Designing a nanobody against Far upstream element-binding protein 1

The starting design is a 117-residue nanobody directed at Far upstream element-binding protein 1. All structures and outcomes here are computed, with binding judged from predicted interfaces and never measured.

Target sequence: GGTQLPPMHQQQRSVMTEEYKVPDGMVGFIIGRGGEQISRIQQESGCKIQIAPDSGGLPERSCMLTGTPESVQSAKRLLDQIVEKGRPAP

Starting nanobody: DVQLVESGGGVVQPGGSLRLSCVASGYTVGDYDNGWYRQAPGKEREKVAHIYYGGYADYADSAKGRFTISRDESKNTVYLQMNSLRPEDTAAYYCRAVDGYKNKYYWGQGTLVTVSS

A model of the two together, with the target as the first chain:
């Protein structure tokens, strides 16, 4: 048999890792009681979320989002919703 | 309005234990993210432990397995139980609270821990 390479662009969807920053003070709300909130976000988005262990004194905390581009965008949207709900209304 | 007062520091031999307390006023400890940091002479202040709004706790590598952060809402107090203490744990220990709604940070005055043989 001849060697026929499979088309490289069709073998697998891209999985990416992207840094996303959230307000450091919102990390507790993002995690939620017993980790329920962060688990829910990961399940709904299909994105793995790894929150940095400290902000190093900066006002924002880094999160590493890993998944397809669609899952990363979904996770960002869900994270943004939590951050908005946590802010005081004018 | 928010005040944090640490206590429980002292001099202890290696292998010993101490429990630090951080009594809060002006907020309920269960409503904020709380933490302990430490600073040894000539070094930068570093994280020791966090306990988040929902009760999740995490630790610096140097503290894992030896230290436990907890809180008691009835006394409005955050604790750091320190076991198997080592000379490198010698530092001033500071309690921190974070108001997530305003992204504001509050610090206590510190309590000194000295571990010497």
């Amino acid at each position: 048999g001849g060697t026929q390479l499979p088309p490289m662009h069709q073998q697998q969807r891209s999985v990416m890792t992207e840094e996303y920053k959230v307000p450091d003070g919102m990390v507790g709300f993002i995690i939620g009681r017993g980790g329920e909130q962060i688990s829910r976000i990961q399940q709904e988005s299909g994105c793995k979320i790894q929150i940095a262990p400290d902000s190093g004194g900066l006002p924002e905390r880094s999160c590493m989002l890993t998944g397809t581009p669609e899952s990363v965008q979904s996770a960002k949207r869900l994270l943004d919703q939590i951050v908005e709900k946590g802010r005081p209304a004018p | 309005d928010v005040q944090l007062v640490e206590s429980g520091g002292g001099v202890v031999q290696p292998g010993g234990s101490l429990r630090l307390s951080c009594v809060a006023s002006g907020y309920t400890v269960g409503d904020y993210d709380n933490g302990w940091y430490r600073q040894a002479p000539g070094k930068e202040r570093e994280k020791v432990a966090h306990i988040y709004y929902g009760g999740y706790a995490d630790y610096a590598d140097s503290a894992k397995g030896r230290f436990t952060i907890s809180r008691d809402e009835s006394k409005n107090t955050v604790y750091l139980q320190m076991n198997s203490l080592r000379p490198e744990d010698t530092a001033a220990y500071y309690c921190r609270a974070v108001d997530g709604y305003k992204n504001k940070y509050y610090w206590g005055q510190g309590t000194l821990v000295t571990v010497s043989s």

Residues are numbered sequentially along each chain, without an antibody numbering scheme. The nanobody sits over a helical stretch of the target and its neighboring loops. Its CDR2 tyrosines, Tyr52, Tyr53 and Tyr56, cover the target's Val27, Gly28, Phe29 and Ile31, while Asp33 of CDR1 hydrogen-bonds to the target's Gly28 backbone. From CDR3, Asn103 and Tyr105 reach the target's Gly25 and Asp24, and framework residues Tyr37 and Lys47 meet the target loop carrying Pro53 and Asp54.

Each step changes one nanobody residue in the template, meaning the best design so far, and is judged against that template.

Step 1. Asparagine in place of Gly54, in CDR2, gives a much poorer predicted binder. The glycine only grazes the target loop from Gly32 to Gly34, and the variant cannot be placed on the target with confidence. A polar amide may be costly to bury here without suitable hydrogen-bond partners.

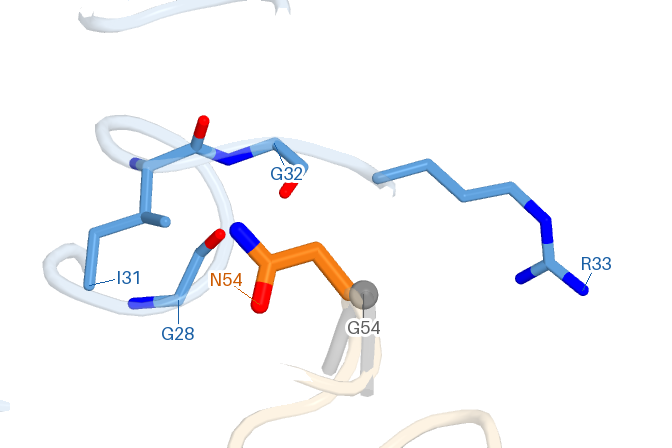
Asparagine (orange) in place of Gly54 (gray), laid onto the template's pose, with the target's Gly28, Ile31, Gly32 and Arg33 in blue. Throughout, dashed lines are the polar contacts of just the one model drawn; the description keeps to bonds found in a majority of the models.

Step 2. Alanine in place of Tyr105, in CDR3, is strongly disfavored by the calculation. The tyrosine hydrogen-bonds to the target's Asp24, and without it no reliable complex emerges. A methyl group has neither the reach nor the hydroxyl to serve that carboxylate, which probably explains the loss.

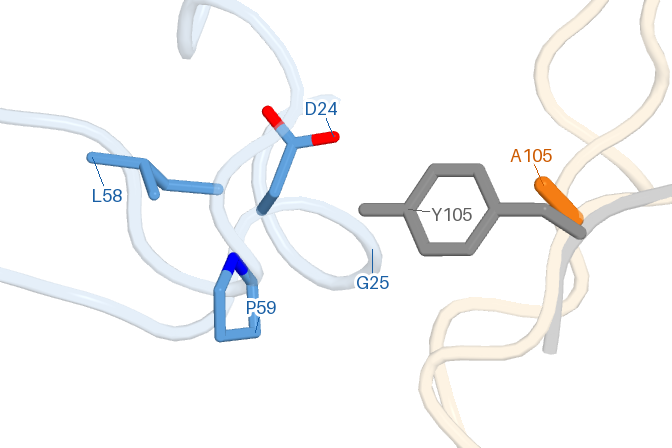
Alanine in place of Tyr105, laid onto the template's pose, near the target's Asp24, Gly25, Leu58 and Pro59.

Step 3. With histidine in place of Tyr53, in CDR2, the nanobody is a poorer predicted binder. The tyrosine rests against the target's Gly28 and Phe29, whereas the variant's placement is uncertain. Histidine's smaller, more polar ring likely makes an inferior cover for this nonpolar patch.

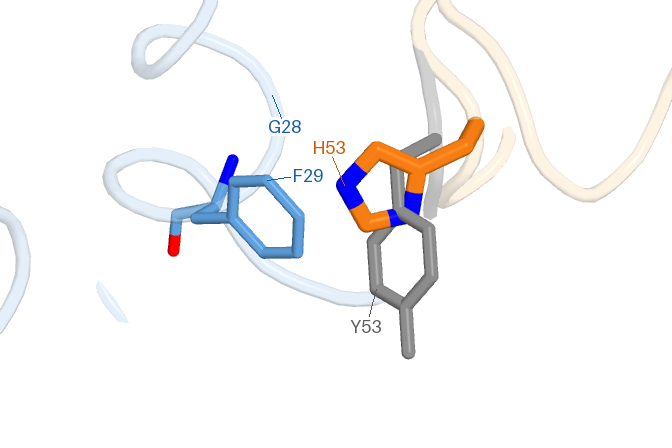
Histidine in place of Tyr53, with the target's Gly28 and Phe29.

Step 4. Leucine in place of Val98, in CDR3, is favored by the calculation. Valine hardly reaches the target's Gly25, but leucine lies against both Asp24 and Gly25, suggesting that its extra length fills a gap. Elsewhere, the nanobody's Tyr37 and His50 gain packing on the target's Asp54. The nanobody's Asp33 also trades its hydrogen bond to the target's Gly28 backbone for a salt bridge with Arg87. This variant becomes the template.

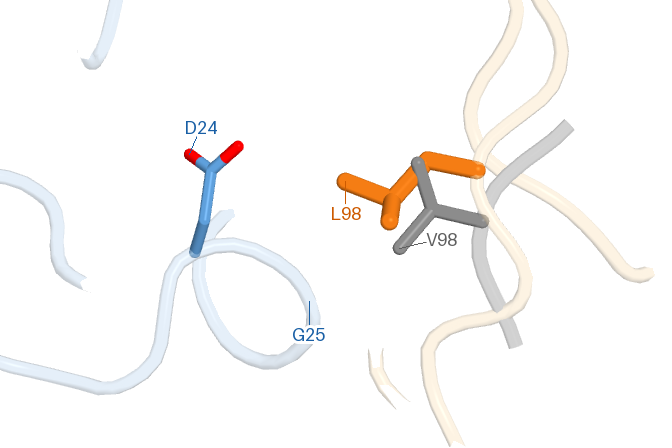
Leucine in place of Val98, with the target's Asp24 and Gly25.

Step 5. Phenylalanine in place of Asn103, in CDR3, makes a far poorer predicted binder. In the template, the asparagine hydrogen-bonds to the target backbone at Gly25 and Pro59. The variant has no dependable binding position, plausibly because a phenyl ring cannot make these bonds and needs more room.

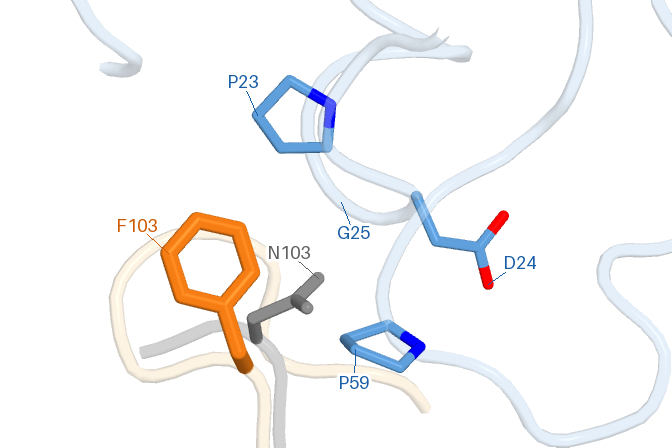
Phenylalanine in place of Asn103, laid onto the template's pose, near the target's Pro23, Asp24, Gly25 and Pro59.

Step 6. Lysine in place of Tyr56, in CDR2, is heavily disfavored by the calculation. The tyrosine leans on the target's Ile31, and with lysine the model finds no convincing fit. A flexible, charged chain seems a weak substitute for a broad ring beside a hydrophobic side chain.

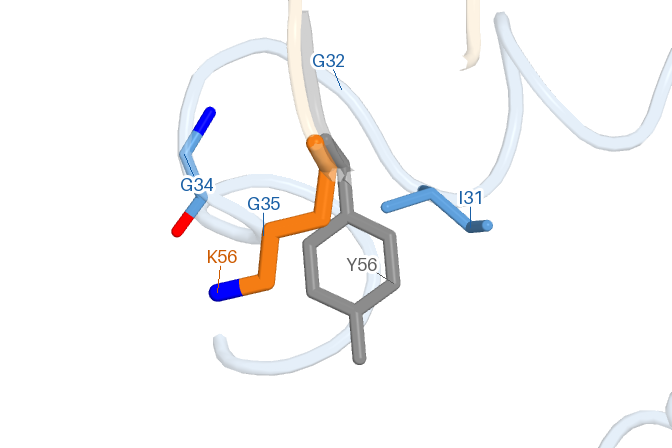
Lysine in place of Tyr56, laid onto the template's pose, near the target's Ile31, Gly32, Gly34 and Gly35.

Step 7. Putting glutamine in place of Gly100, in CDR3, yields a much poorer predicted binder. The glycine just brushes the target's Gly25 and Arg87, and the variant's position is unresolved. Such light contacts do not explain the result, though the loop may need glycine's small size or backbone freedom.

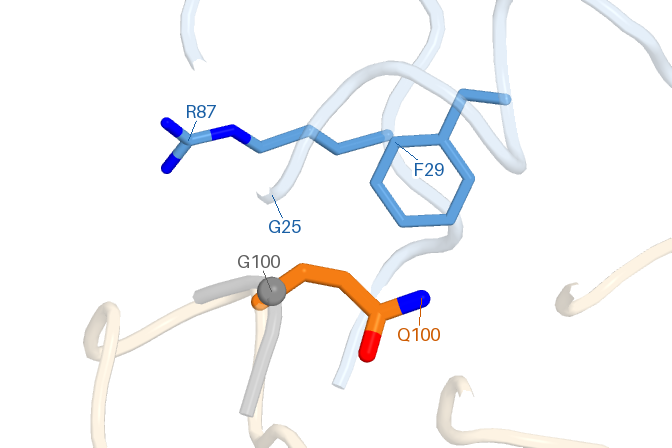
Glutamine in place of Gly100, with the target's Gly25, Phe29 and Arg87.

Step 8. Leucine in place of Gly54, in CDR2, gives a much better predicted binder. Where glycine only skims the target's Arg33 and Gly34, leucine packs against Phe29, Gly32 and Arg33, and its backbone hydrogen-bonds to Arg33. The nanobody's Tyr56 also gains contact with the target's Gly34 and Gly35. The nanobody's Asp33 loses its salt bridge to the target's Arg87, but its Arg96 no longer sits near the like charge of the target's Arg61.

Asparagine is similar in size and was disfavored here, although on the earlier template, so leucine's nonpolar character probably matters. The new template carries both Leu54 and Leu98.

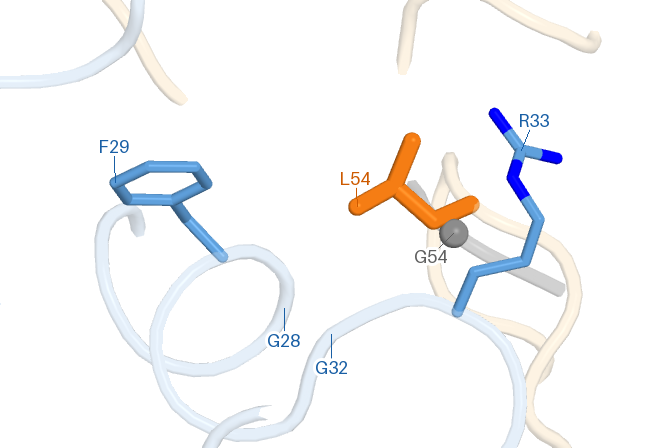
Leucine in place of Gly54, with the target's Gly28, Phe29, Gly32 and Arg33.

Step 9. Glutamate in place of Asp31, in CDR1, is strongly disfavored by the calculation. The aspartate makes only slight contact with the target's Arg87, while the glutamate hydrogen-bonds to it through its own backbone. Meanwhile, the nanobody's His50 stops packing on the target's Asp54. The longer side chain may shift how the nanobody sits, but these contacts do not readily explain so large a drop.

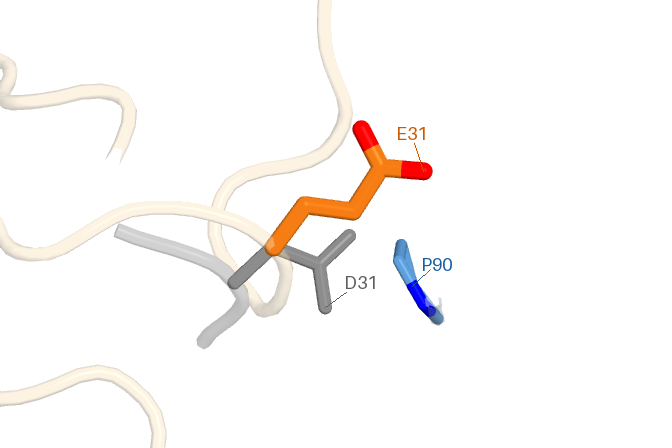
Glutamate in place of Asp31, with the target's Pro90.

Step 10. Phenylalanine in place of Tyr52, in CDR2, leaves a far poorer predicted binder. The tyrosine covers the target's Val27, Gly28 and Ile31 and hydrogen-bonds to Arg61. Only the hydroxyl is removed, yet the complex can no longer be modelled confidently, pointing to an important role for that polar tip.

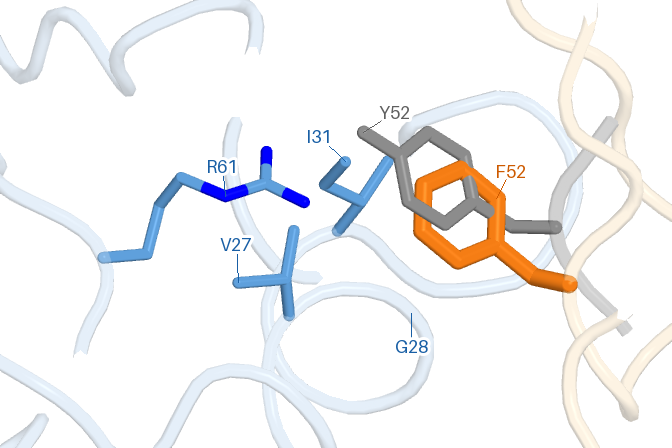
Phenylalanine in place of Tyr52, with the target's Val27, Gly28, Ile31 and Arg61.

Step 11. The variant with alanine in place of Asp33, in CDR1, is a much poorer predicted binder. In this template the aspartate has only marginal contact with the target's Asp24 and Gly28, yet the variant has no clear placement. Direct contacts leave this unexplained; the carboxylate might help organize the nanobody's own loops.

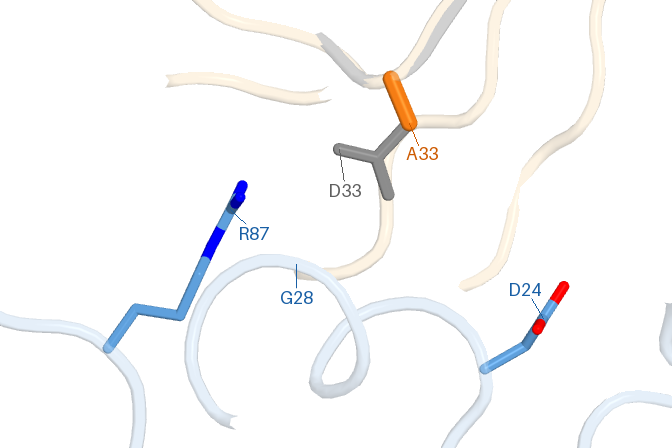
Alanine in place of Asp33, laid onto the template's pose, near the target's Asp24, Gly28 and Arg87.

Step 12. Arginine in place of Leu98, in CDR3, is sharply disfavored by the calculation. Leucine now packs mainly on the target's Asp24, and a positive charge might seem a natural partner for that acid. No trustworthy complex results, however, suggesting that the space suits a compact nonpolar group better than a long, charged one.

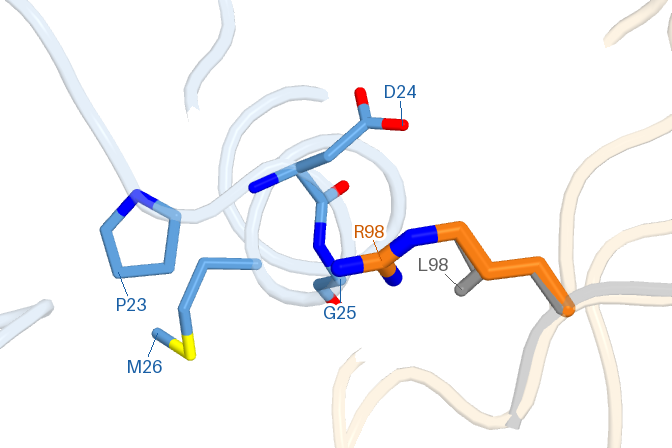
Arginine in place of Leu98, laid onto the template's pose, near the target's Pro23, Asp24, Gly25 and Met26.

Step 13. Glutamate in place of Asn103, in CDR3, produces a far poorer predicted binder. The asparagine's hydrogen bonds to the target backbone at Gly25 and Pro59 give way to an uncertain arrangement. Like phenylalanine, glutamate is larger than asparagine and cannot donate a side-chain hydrogen bond to a backbone carbonyl, so this position probably needs a small donor.

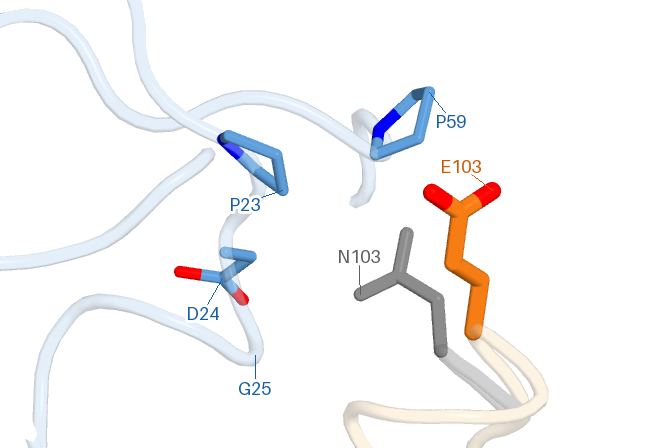
Glutamate in place of Asn103, laid onto the template's pose, near the target's Pro23, Asp24, Gly25 and Pro59.

Step 14. Proline in place of Leu98, in CDR3, is disfavored by the calculation by a wide margin. The leucine lies against the target's Asp24, whereas the proline variant does not settle into a credible position. Proline is nonpolar, but it lacks leucine's reach and restricts the backbone, and either could disrupt the fit.

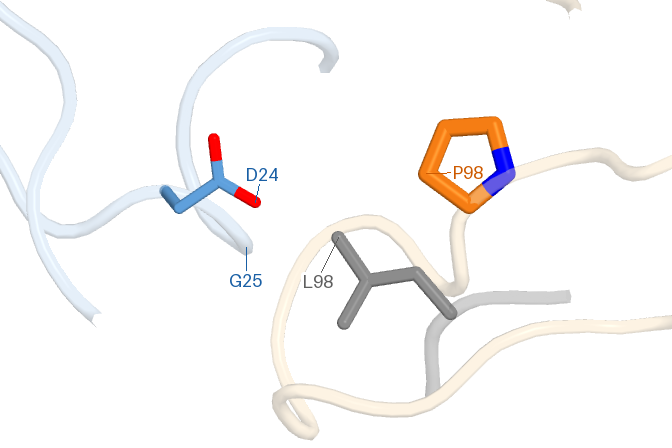
Proline in place of Leu98, with the target's Asp24 and Gly25.

Step 15. With glutamate in place of Tyr52, in CDR2, the design is a much poorer predicted binder. Glutamate could in principle pair with the target's Arg61, but it has no ring to cover Val27, Gly28 and Ile31, and no reliable fit is found. Read alongside phenylalanine, this suggests that the site needs ring and hydroxyl together.

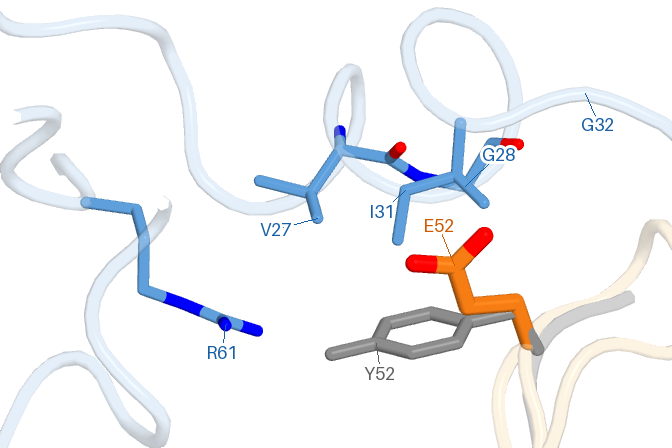
Glutamate in place of Tyr52, laid onto the template's pose, near the target's Val27, Gly28, Ile31, Gly32 and Arg61.

Step 16. Methionine in place of Tyr105, in CDR3, is strongly disfavored by the calculation. In this template the tyrosine hydrogen-bonds to the target's Asp24 and to the backbone of Leu58, while the variant's placement is doubtful. Methionine offers more bulk than alanine and is likewise disfavored, consistent with a need for the hydroxyl and the rigid ring that positions it.

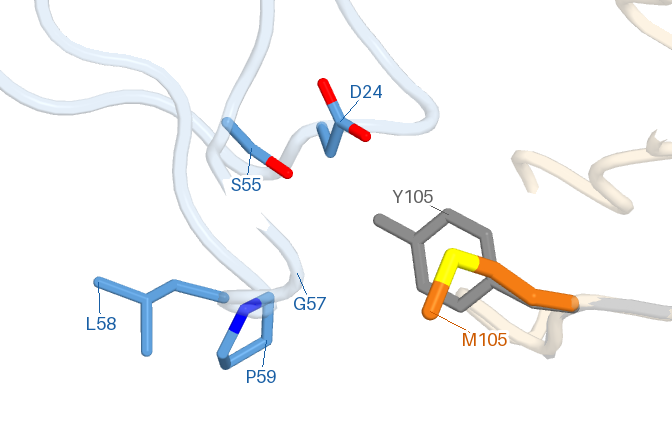
Methionine in place of Tyr105, laid onto the template's pose, near the target's Asp24, Ser55, Gly57, Leu58 and Pro59.

Step 17. Leucine in place of Arg96, in CDR3, makes a far poorer predicted binder. The arginine forms a salt bridge with the target's Asp54 in the template, and the variant cannot be positioned with any certainty. Leucine presumably leaves that carboxylate without a countercharge.

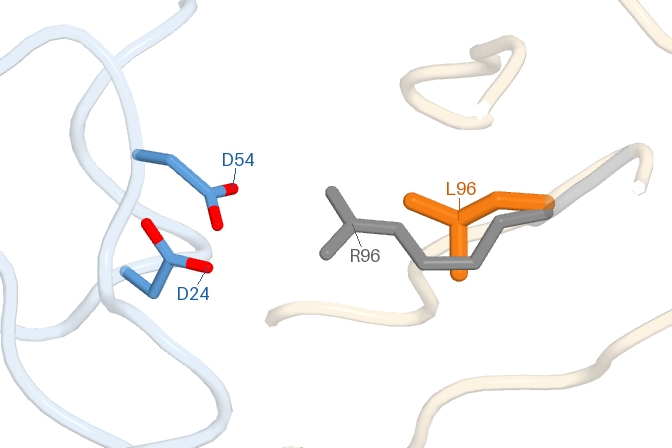
Leucine in place of Arg96, laid onto the template's pose, near the target's Asp24 and Asp54.

Step 18. Tyrosine in place of Leu54, in CDR2, is heavily disfavored by the calculation. It keeps leucine's contacts with the target's Gly32 and Arg33, including the backbone hydrogen bond, and adds packing and a hydrogen bond at Gly28, but it gives up Phe29. Farther away, the nanobody's Tyr37 and His50 lose their packing on the target's Asp54, and its Lys47 no longer packs on the target's Pro53. The larger ring may tilt the nanobody, gaining local contacts at the expense of distant ones.

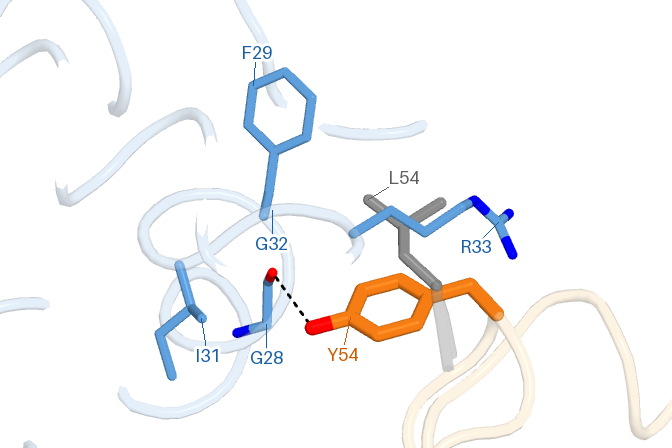
Tyrosine in place of Leu54, with the target's Gly28, Phe29, Ile31, Gly32 and Arg33.

The best design overall is the template from step 8, with leucine in place of both Gly54 and Val98. It is a far better predicted binder than the starting design, and its interface is modelled with confidence.

Final nanobody: DVQLVESGGGVVQPGGSLRLSCVASGYTVGDYDNGWYRQAPGKEREKVAHIYYLGYADYADSAKGRFTISRDESKNTVYLQMNSLRPEDTAAYYCRALDGYKNKYYWGQGTLVTVSS

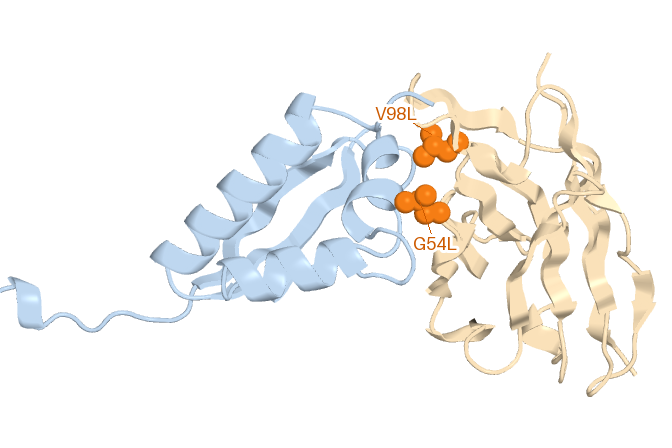
The whole final complex, with the target pale blue, the nanobody pale orange and the changed side chains, Leu54 and Leu98, as orange spheres.

For this target, the predictions favor aromatic and nonpolar cover from Val27 to Gly35. The nanobody supplies it with tyrosines at 52, 53 and 56 and leucine at 54, with the hydroxyl of Tyr52 also reaching the target's Arg61. Around the target's Asp24 and Gly25, they favor leucine at nanobody position 98 for packing, and asparagine at 103 and tyrosine at 105 for hydrogen bonds. The target's Asp54 is best met by a positive charge from the nanobody's Arg96. The nanobody's Tyr37, Lys47 and His50 surround that same acid, and its Tyr101 meets the target's Arg87 and Pro88, though none of these nanobody positions is varied here.

The predictions argue against replacing the interface tyrosines that were tested, putting a polar amide or a large ring at nanobody position 54, placing arginine or proline at 98, and losing the small amide at 103 or the charge at 96. They also favor keeping the nanobody's Asp31, Asp33 and Gly100, so light contact with the target does not mean that a position is free to change.